Q: The target is the mRNA-degrading endonuclease RelE, from a Cohnella RelBE toxin-antitoxin system: MYSVRFSSKRVEKEVKCLEKKDRVIAEAVFEELMKEPRPAKYQYEQLLCNSVVKKLKAGRVRIFYMINENLKEIVVGRVCYRTSNTYQCEPSSWFRGVVA

The starting design is a 77-residue minibinder: GNYEYNYGGYAQSREKMYENMLDYVEELYNKLKDKNKDEVREDIKMFIEMLKEIMEKDDEKGKETLKKMEELLEKVQ

Co-folded model of the target and the binder:
């Protein structure tokens, strides 16, 4: 099984700021990632600008995470709502200081 | 640096997550008079499916939570 952690306290705040429904969804996703780091039932993708960061879509919530296979660890770097556009984010800042 | 909220293999965290999920499902059911019935039904179904995915084998607390959520789903009829 994998462990799940947040890259920083910012991510904890992002989860706590979700509406209650979406927070419950996000917490359930974290539990699923511990069993299966690449769940097939969610839409997920690797970002082209950063092949290590994975984006998971669960309803309105987007969860960006990295998998450290050596440590069997999932690092959640961002949790946010969907943007309505294809506007690009800068995922490297979400994982600053994380060694993959 | 350990994070205050740890999900990895943490039985307390899992049981609390079950409680939070059920609490929200109960809130959905209690607000039926003000909400679209079909939306509430689909949301409860979604949480039931998520609970089934995260439950472990011989998970007594998970089974108890699932039963309560399924009873609420039937009442949305």
């Amino acid at each position: 099984m994998y462990s799940v952690r947040f890259s920083s306290k910012r991510v904890e705040k992002e989860v706590k700021c979700l509406e209650k429904k979406d927070r419950v969804i996000a917490e359930a996703v974290f539990e699923e990632l511990m069993k299966e780091p690449r769940p097939a039932k969610y839409q997920y993708e690797q970002l082209l600008c950063n092949s290590v960061v994975k984006k998971l879509k669960a309803g309105r919530v987007r969860i960006f995470y990295m998998i450290n296979e050596n440590l069997k660890e999932i690092v959640v770097g961002r949790v946010c709502y969907r943007t309505s556009n294809t506007y690009q984010c800068e995922p490297s800042s979400w994982f600053r200081g994380v060694v993959a | 640096g350990n994070y205050e909220y740890n999900y990895g293999g943490y039985a307390q965290s899992r049981e609390k997550m079950y409680e939070n999920m059920l609490d929200y499902v109960e809130e959905l059911y209690n607000k039926l008079k003000d909400k679209n019935k079909d939306e509430v039904r689909e949301d409860i179904k979604m949480f039931i499916e998520m609970l089934k995915e995260i439950m472990e084998k011989d998970d007594e607390k998970g089974k108890e939570t699932l039963k309560k959520m399924e009873e609420l789903l039937e009442k949305v009829q």

How does it sit?

A: Every structure and binding outcome here is computed, with nothing measured. Two binder helices lie against a helical stretch of the target. The binder's Met21, Met46, Phe47 and Met50 cover the target's Val24, Ile25 and Ala28. At one end, the binder's Asp23, Glu27 and Asp43 form salt bridges with the target's Lys20 and Lys21. At the other, the binder's Arg14 and Ile54 meet the target's Glu31. In a binder loop, Tyr3 and Tyr7 reach the target's Phe6.

Q: Call the best design so far the template, with each candidate made by swapping its residues. Would Met50Phe outcompete it for the target?

A: No, it is predicted to lose badly. Met50, in the binder's second helix, rests on the target's Ile25 and Ala28, and with phenylalanine no reliable pose emerges. A rigid ring may not fit where a flexible chain does.

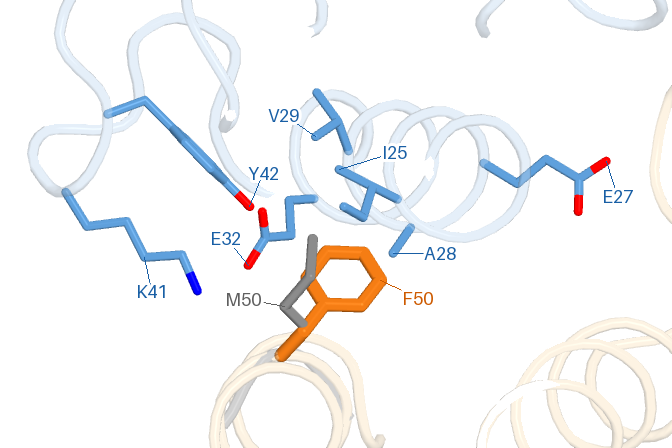
Met50Phe laid onto the template's pose near the target's Ile25 and Ala28, with the old side chain gray, the new one orange and target residues blue. These views use one predicted model apiece and draw its polar contacts as dashes; the text counts only contacts that most of the models share.

Q: Does Arg14Ile render the binder less effective?

A: Yes, it is predicted to bind less well. Arg14, in the first helix, forms a salt bridge with the target's Glu31. Isoleucine only grazes that residue, and the pose shifts. The bridge seems worth more than any repulsion between arginine and the target's nearby Lys35.

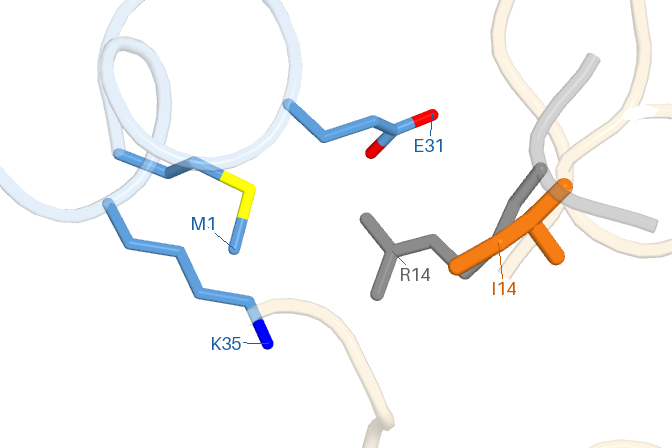
Arg14Ile with the target's Glu31 and Lys35.

Q: Would you expect Met21Val with Glu27Arg to help the binder engage?

A: No, the pair should hinder it severely, leaving no dependable pose. In the binder's first helix, Met21 covers the target's Val24 and Glu27 pairs with the target's Lys20. Valine has less reach and arginine reverses the charge, so either could be responsible.

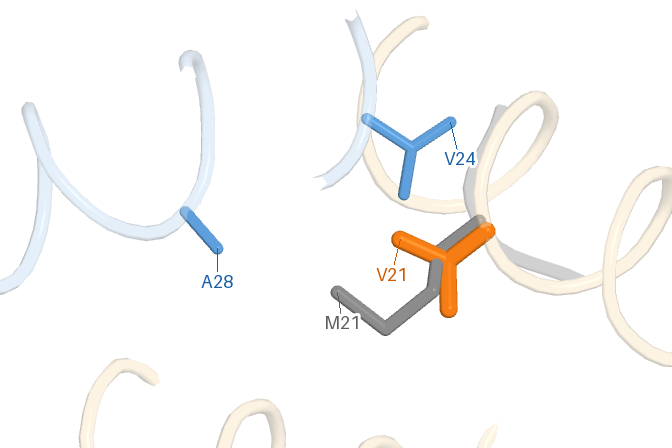
Met21Val with the target's Val24 and Ala28.

Q: Would a candidate with Tyr3Ile and Glu27Tyr beat the template?

A: No, it is predicted to fall far behind. The binder's Tyr3 lies against the target's Phe6 and Glu12, and its Glu27 bridges to the target's Lys20. An aromatic loop contact and a charge partner change together, and the pose becomes uncertain.

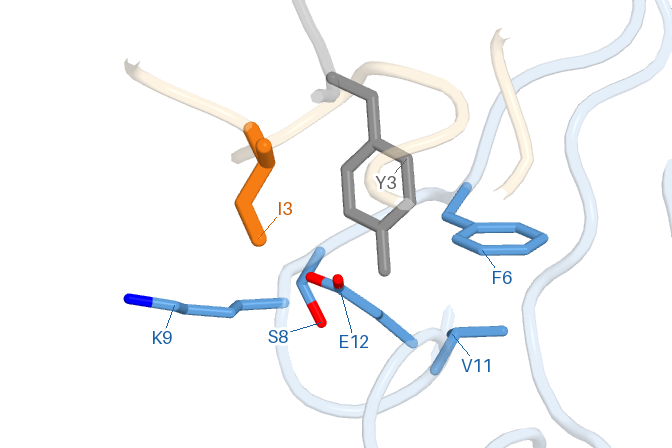
Tyr3Ile with the target's Phe6 and Glu12.

Q: Do Tyr5Leu and Met46Leu make the binder less effective?

A: Yes, much less in the prediction, with no clear placement. The binder's loop residue Tyr5 has no lasting target contact, while Met46 in the second helix leans on the target's Ile25. Branched leucine may fit there poorly, though this pair cannot separate the swaps.

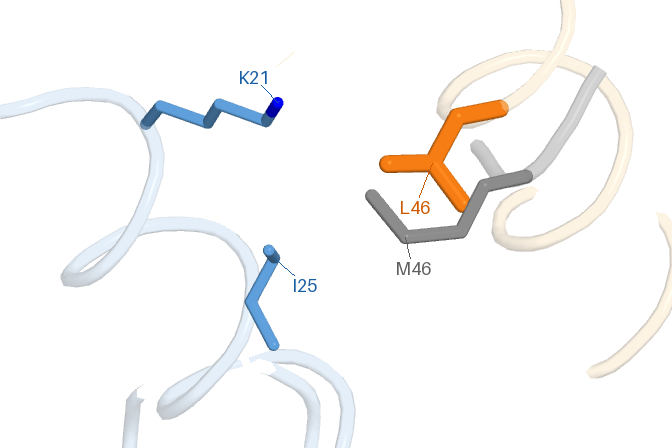
Met46Leu with the target's Lys21 and Ile25.

Q: Should Tyr3Phe with Asp23Leu help?

A: No, engagement is expected to suffer greatly, and the binder finds no convincing pose. Phenylalanine keeps the ring that meets the target's Phe6, losing only a hydroxyl. Leucine in the first helix cannot replace Asp23's salt bridge to the target's Lys20. That looks the harsher change, but neither is isolated.

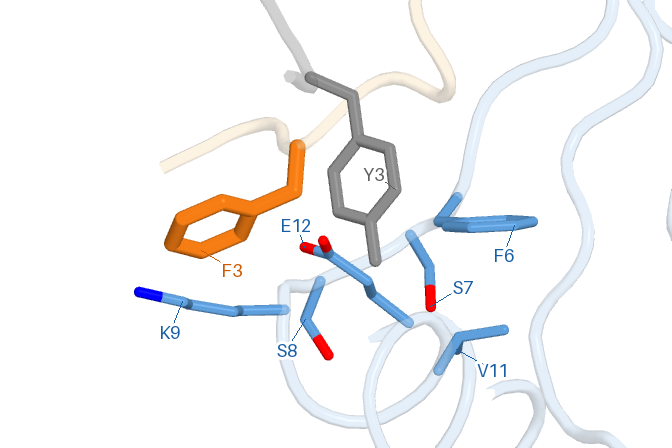
Tyr3Phe with the target's Phe6 and Glu12.

Q: Would Glu49Ile with Glu56Asp outcompete the template?

A: Plausibly not; they look evenly matched in the prediction, so the template stays. Ile49, in the second helix, brushes the target's Lys41, where glutamate had no regular partner. In the following loop, Asp56 turns a faint contact with the target's Lys35 into a salt bridge.

The pose also shifts. The binder's Tyr10 gains contact with the target's Phe6 and Glu27, and its Gln12 hydrogen-bonds to that glutamate. But the binder's Tyr7 leaves the target's Phe6, and its Phe47 leaves the target's Lys21. Gains and losses may cancel.

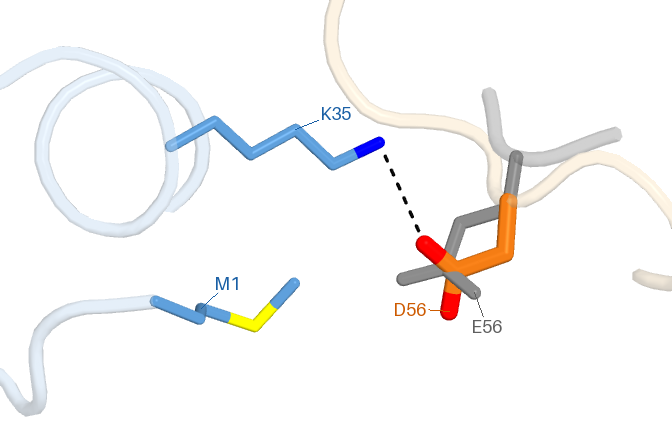
Glu56Asp with the target's Met1 and Lys35.

Q: Does Met50Asn make the binder less effective?

A: Yes, predicted binding is far poorer and the pose unresolved. Asparagine is short and polar, a poor match for the target's Ile25 and Ala28. Taken with phenylalanine, this suggests the site needs both methionine's greasiness and its shape.

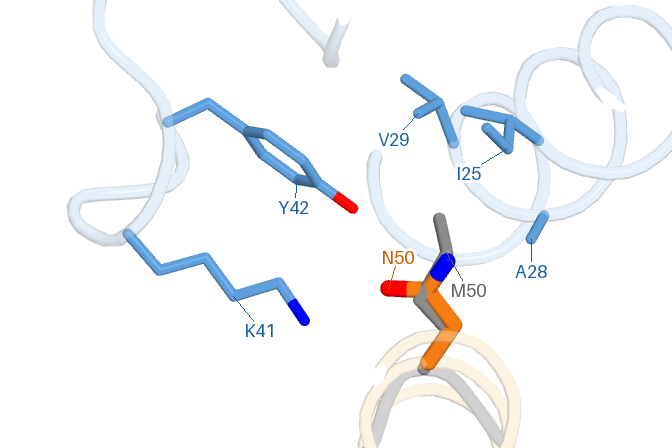
Met50Asn laid onto the template's pose near the target's Ile25 and Ala28.

Q: Would you expect Gly8Met and Glu27Gln to help?

A: No, they should hinder engagement badly, and no trustworthy pose remains. The binder's Gly8 just skims the target's Met34, and a side chain could crowd or stiffen its loop. Glutamine keeps the size of the binder's Glu27 but loses the charge that pairs with the target's Lys20. Either might matter.

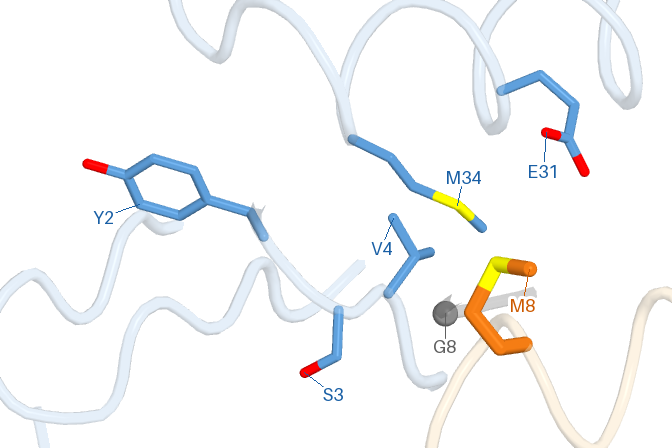
Gly8Met laid onto the template's pose near the target's Val4, Glu31 and Met34.

Q: Would Tyr5Lys win against the template?

A: Plausibly not; the prediction has them about level, and the template stays. Neither residue holds a lasting target contact, although the pose shifts and the binder's Tyr10 meets the target's Glu27. This tolerance casts more suspicion on Met46Leu in the earlier pair, without proving leucine harmless at position 5.

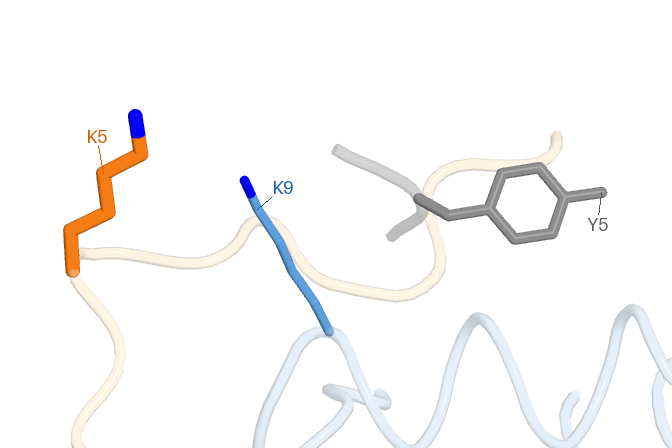
Tyr5Lys near the target's Lys9, with the old binder laid onto the new pose.

Q: Does Asp43Tyr reduce the binder's effectiveness?

A: Yes, sharply, according to the prediction. Asp43, in the second helix, forms a salt bridge with the target's Lys21. Tyrosine removes the charge and adds bulk, and the binder no longer settles. A small acid seems to suit this spot.

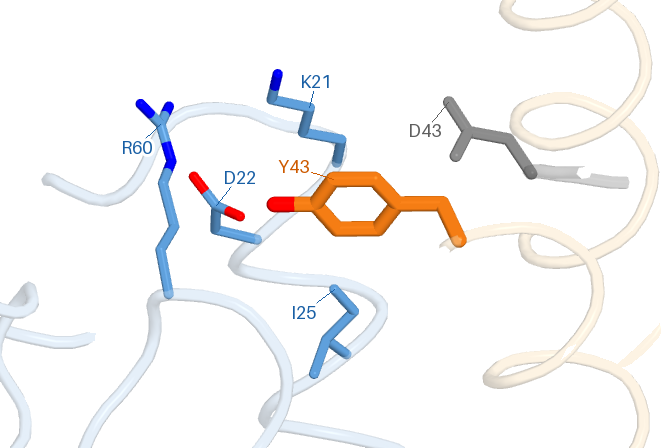
Asp43Tyr with the target's Lys21, Asp22 and Ile25.

Q: Should Met21Gln help it engage?

A: No, it is expected to hurt greatly, leaving the placement in doubt. Glutamine is nearly as long as methionine, but brings a polar amide to the target's Val24. That contact probably needs a nonpolar partner.

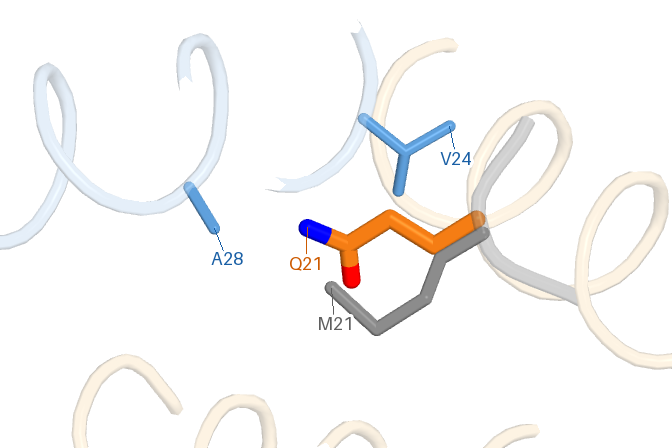
Met21Gln laid onto the template's pose near the target's Val24 and Ala28.

Q: Would Asp23Leu with Ile54Phe outcompete the template?

A: No, it is predicted to lose heavily, without a credible pose. Leucine again removes a salt bridge to the target's Lys20. The binder's Ile54 ends the second helix, lying against the target's Glu31 and Glu32 while its backbone hydrogen-bonds to the target's Lys35. A ring might crowd this spot, but the blame cannot be divided.

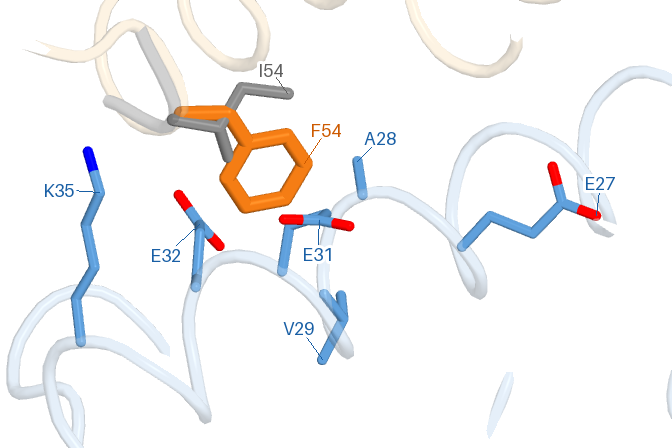
Ile54Phe laid onto the template's pose near the target's Glu31, Glu32 and Lys35.

Q: Does Glu53Ala render the binder less effective?

A: Yes, it is predicted to be far less effective, with no firm pose. Glu53, in the second helix, sits close to the like charge of the target's Glu32, but also lies against the target's Lys41. Alanine removes the repulsion and the reach together, so a long side chain may matter here.

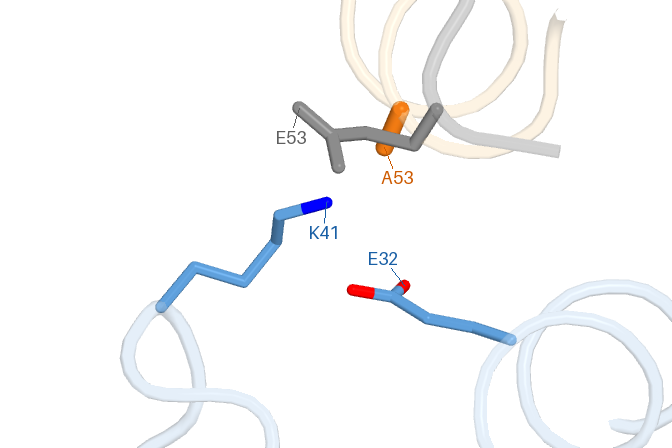
Glu53Ala with the target's Glu32 and Lys41.

Q: Would you expect Asn20His with Ile54Val to help?

A: Yes, it should help, and this candidate becomes the template. Asn20, in the binder's first helix, only brushes the target's Val24 and Glu27. Histidine lies against that glutamate and hydrogen-bonds to it. Val54 keeps isoleucine's contacts with the target's Glu31, Glu32 and Lys35. The new bond is a plausible cause, but the pose shifts and neither swap appears alone.

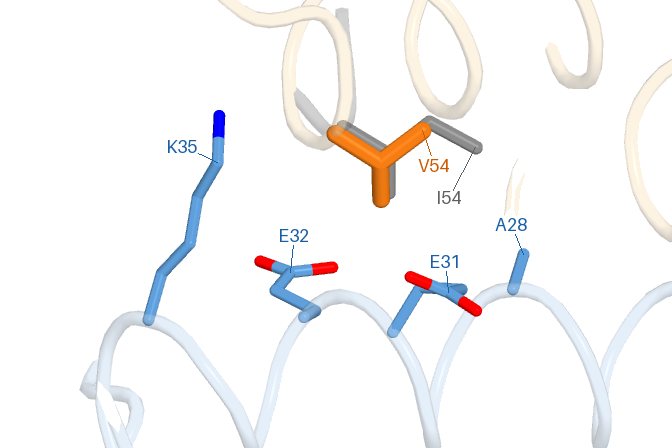
Ile54Val with the target's Glu31, Glu32 and Lys35.

Q: Would Tyr24Phe with Val54Thr outcompete this template?

A: No, it is predicted to trail far behind, with its pose undetermined. The binder's Tyr24, in the first helix, lies along the target's Lys20 and Lys21 and here loses its hydroxyl. Threonine keeps valine's shape but adds a hydroxyl by the target's Glu31 and Glu32. Polarity may matter at either site; the contacts do not say which.

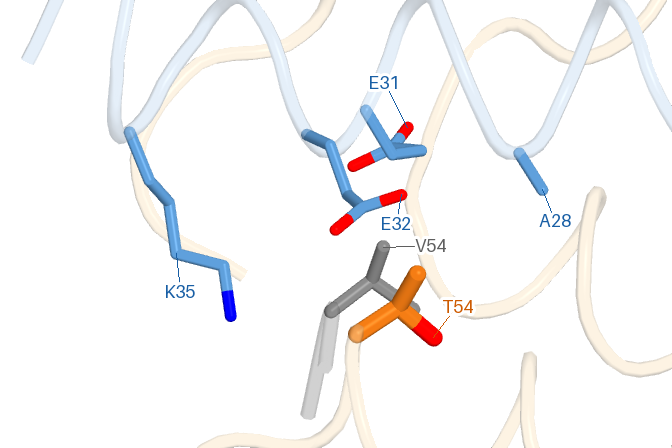
Val54Thr with the target's Glu31, Glu32 and Lys35.

Q: Do Asp23Thr and Glu27Lys make the binder less effective?

A: Yes, predicted binding drops steeply and no stable placement appears. Both binder acids form salt bridges with the target's Lys20. One becomes neutral and the other positive, probably turning attraction into repulsion.

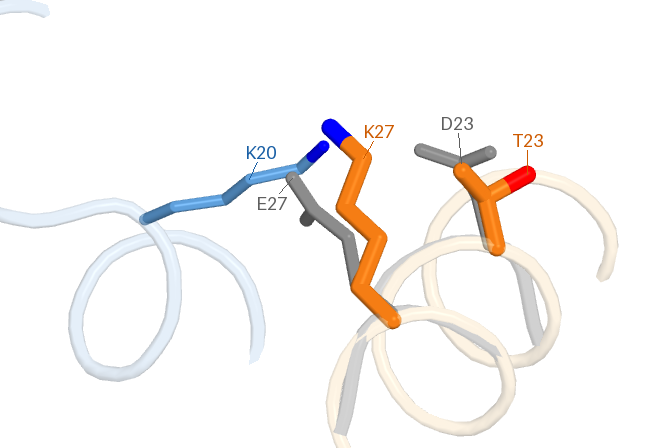
Glu27Lys and Asp23Thr laid onto the template's pose near the target's Lys20.

Q: Should His20Phe help engagement?

A: No, it should hinder it greatly, and the pose becomes unreliable. Phenylalanine keeps a ring but cannot make histidine's hydrogen bond to the target's Glu27. This suggests that the position needs a polar group as well as a surface for contact.

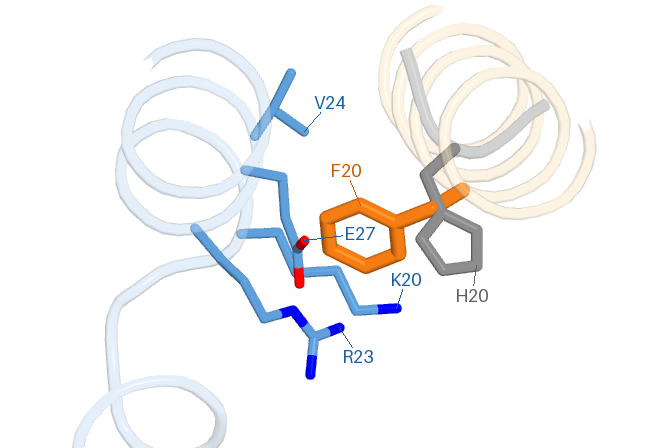
His20Phe with the target's Val24 and Glu27.

Q: Would Glu53Arg outcompete the template?

A: Yes, it is predicted to win, and it becomes the template. In place of glutamate's repulsion, arginine forms a salt bridge with the target's Glu32. It also lies against the target's Glu32 and Lys41, hydrogen-bonds to its Tyr42, and keeps a backbone bond to its Lys35. These gains apparently outweigh the like charge of Lys41. Alanine's loss on the earlier template suggests that removing the acid is not enough without a side chain that reaches.

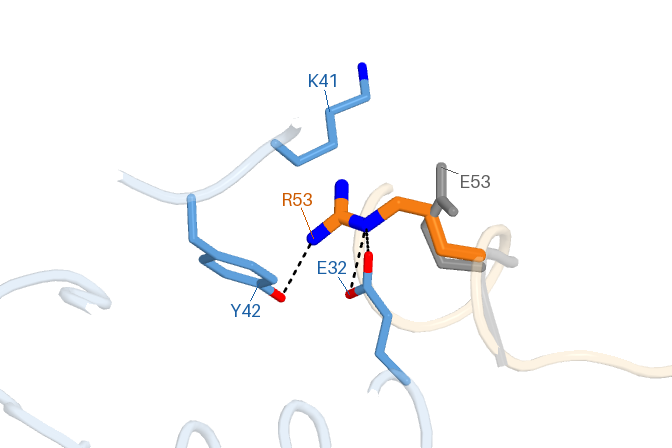
Glu53Arg with the target's Glu32, Lys41 and Tyr42.

Q: Which design is best overall?

A: The one carrying Asn20His, Glu53Arg and Ile54Val, which is predicted to bind far better than the start, with a confidently modelled interface.

Its sequence is: GNYEYNYGGYAQSREKMYEHMLDYVEELYNKLKDKNKDEVREDIKMFIEMLKRVMEKDDEKGKETLKKMEELLEKVQ

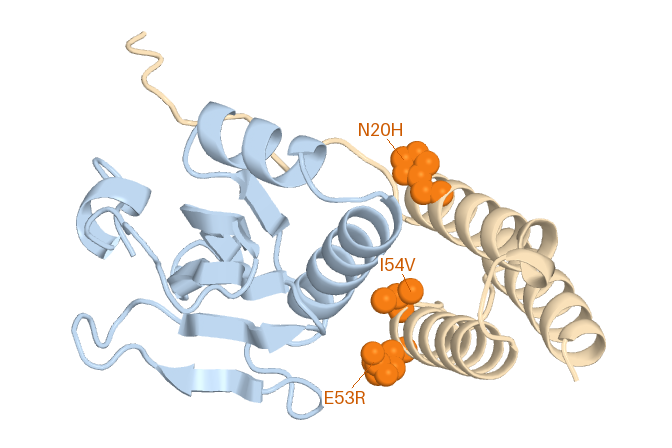
The final complex, with the target pale blue, the binder pale orange and the side chains that differ from the start as orange spheres.

Q: What does this target want from a binder?

A: The predictions favor a closely fitted nonpolar center over the target's Val24, Ile25 and Ala28, supplied by the binder's Met21, Met46, Phe47 and Met50. They disfavor polar amides at positions 21 and 50, and phenylalanine at 50. In the final model, the binder's Met17 extends this contact toward the target's Glu31, and its Tyr10 covers the target's Val4, Phe6, Phe30 and Met34.

Around that center, they favor complementary charges. The target's Lys20 and Lys21 pair with the binder's Glu27 and Asp43, with its Tyr24 alongside. Every candidate that removes an acid at binder position 23, 27 or 43 fares far worse, though only 43 is changed alone, and Asp23's bridge is absent from the final model.

The target's acids are best met by long or hydrogen-bonding binder side chains: His20 at its Glu27, Arg14 at its Glu31 and Arg53 at its Glu32. Beside them, a modest nonpolar residue such as valine suits binder position 54, while the binder's Met55 backbone and Glu56 hold the target's Lys35. The predictions argue against trading those polar partners for purely nonpolar ones, and against trimming away a like charge when an opposite charge could take its place.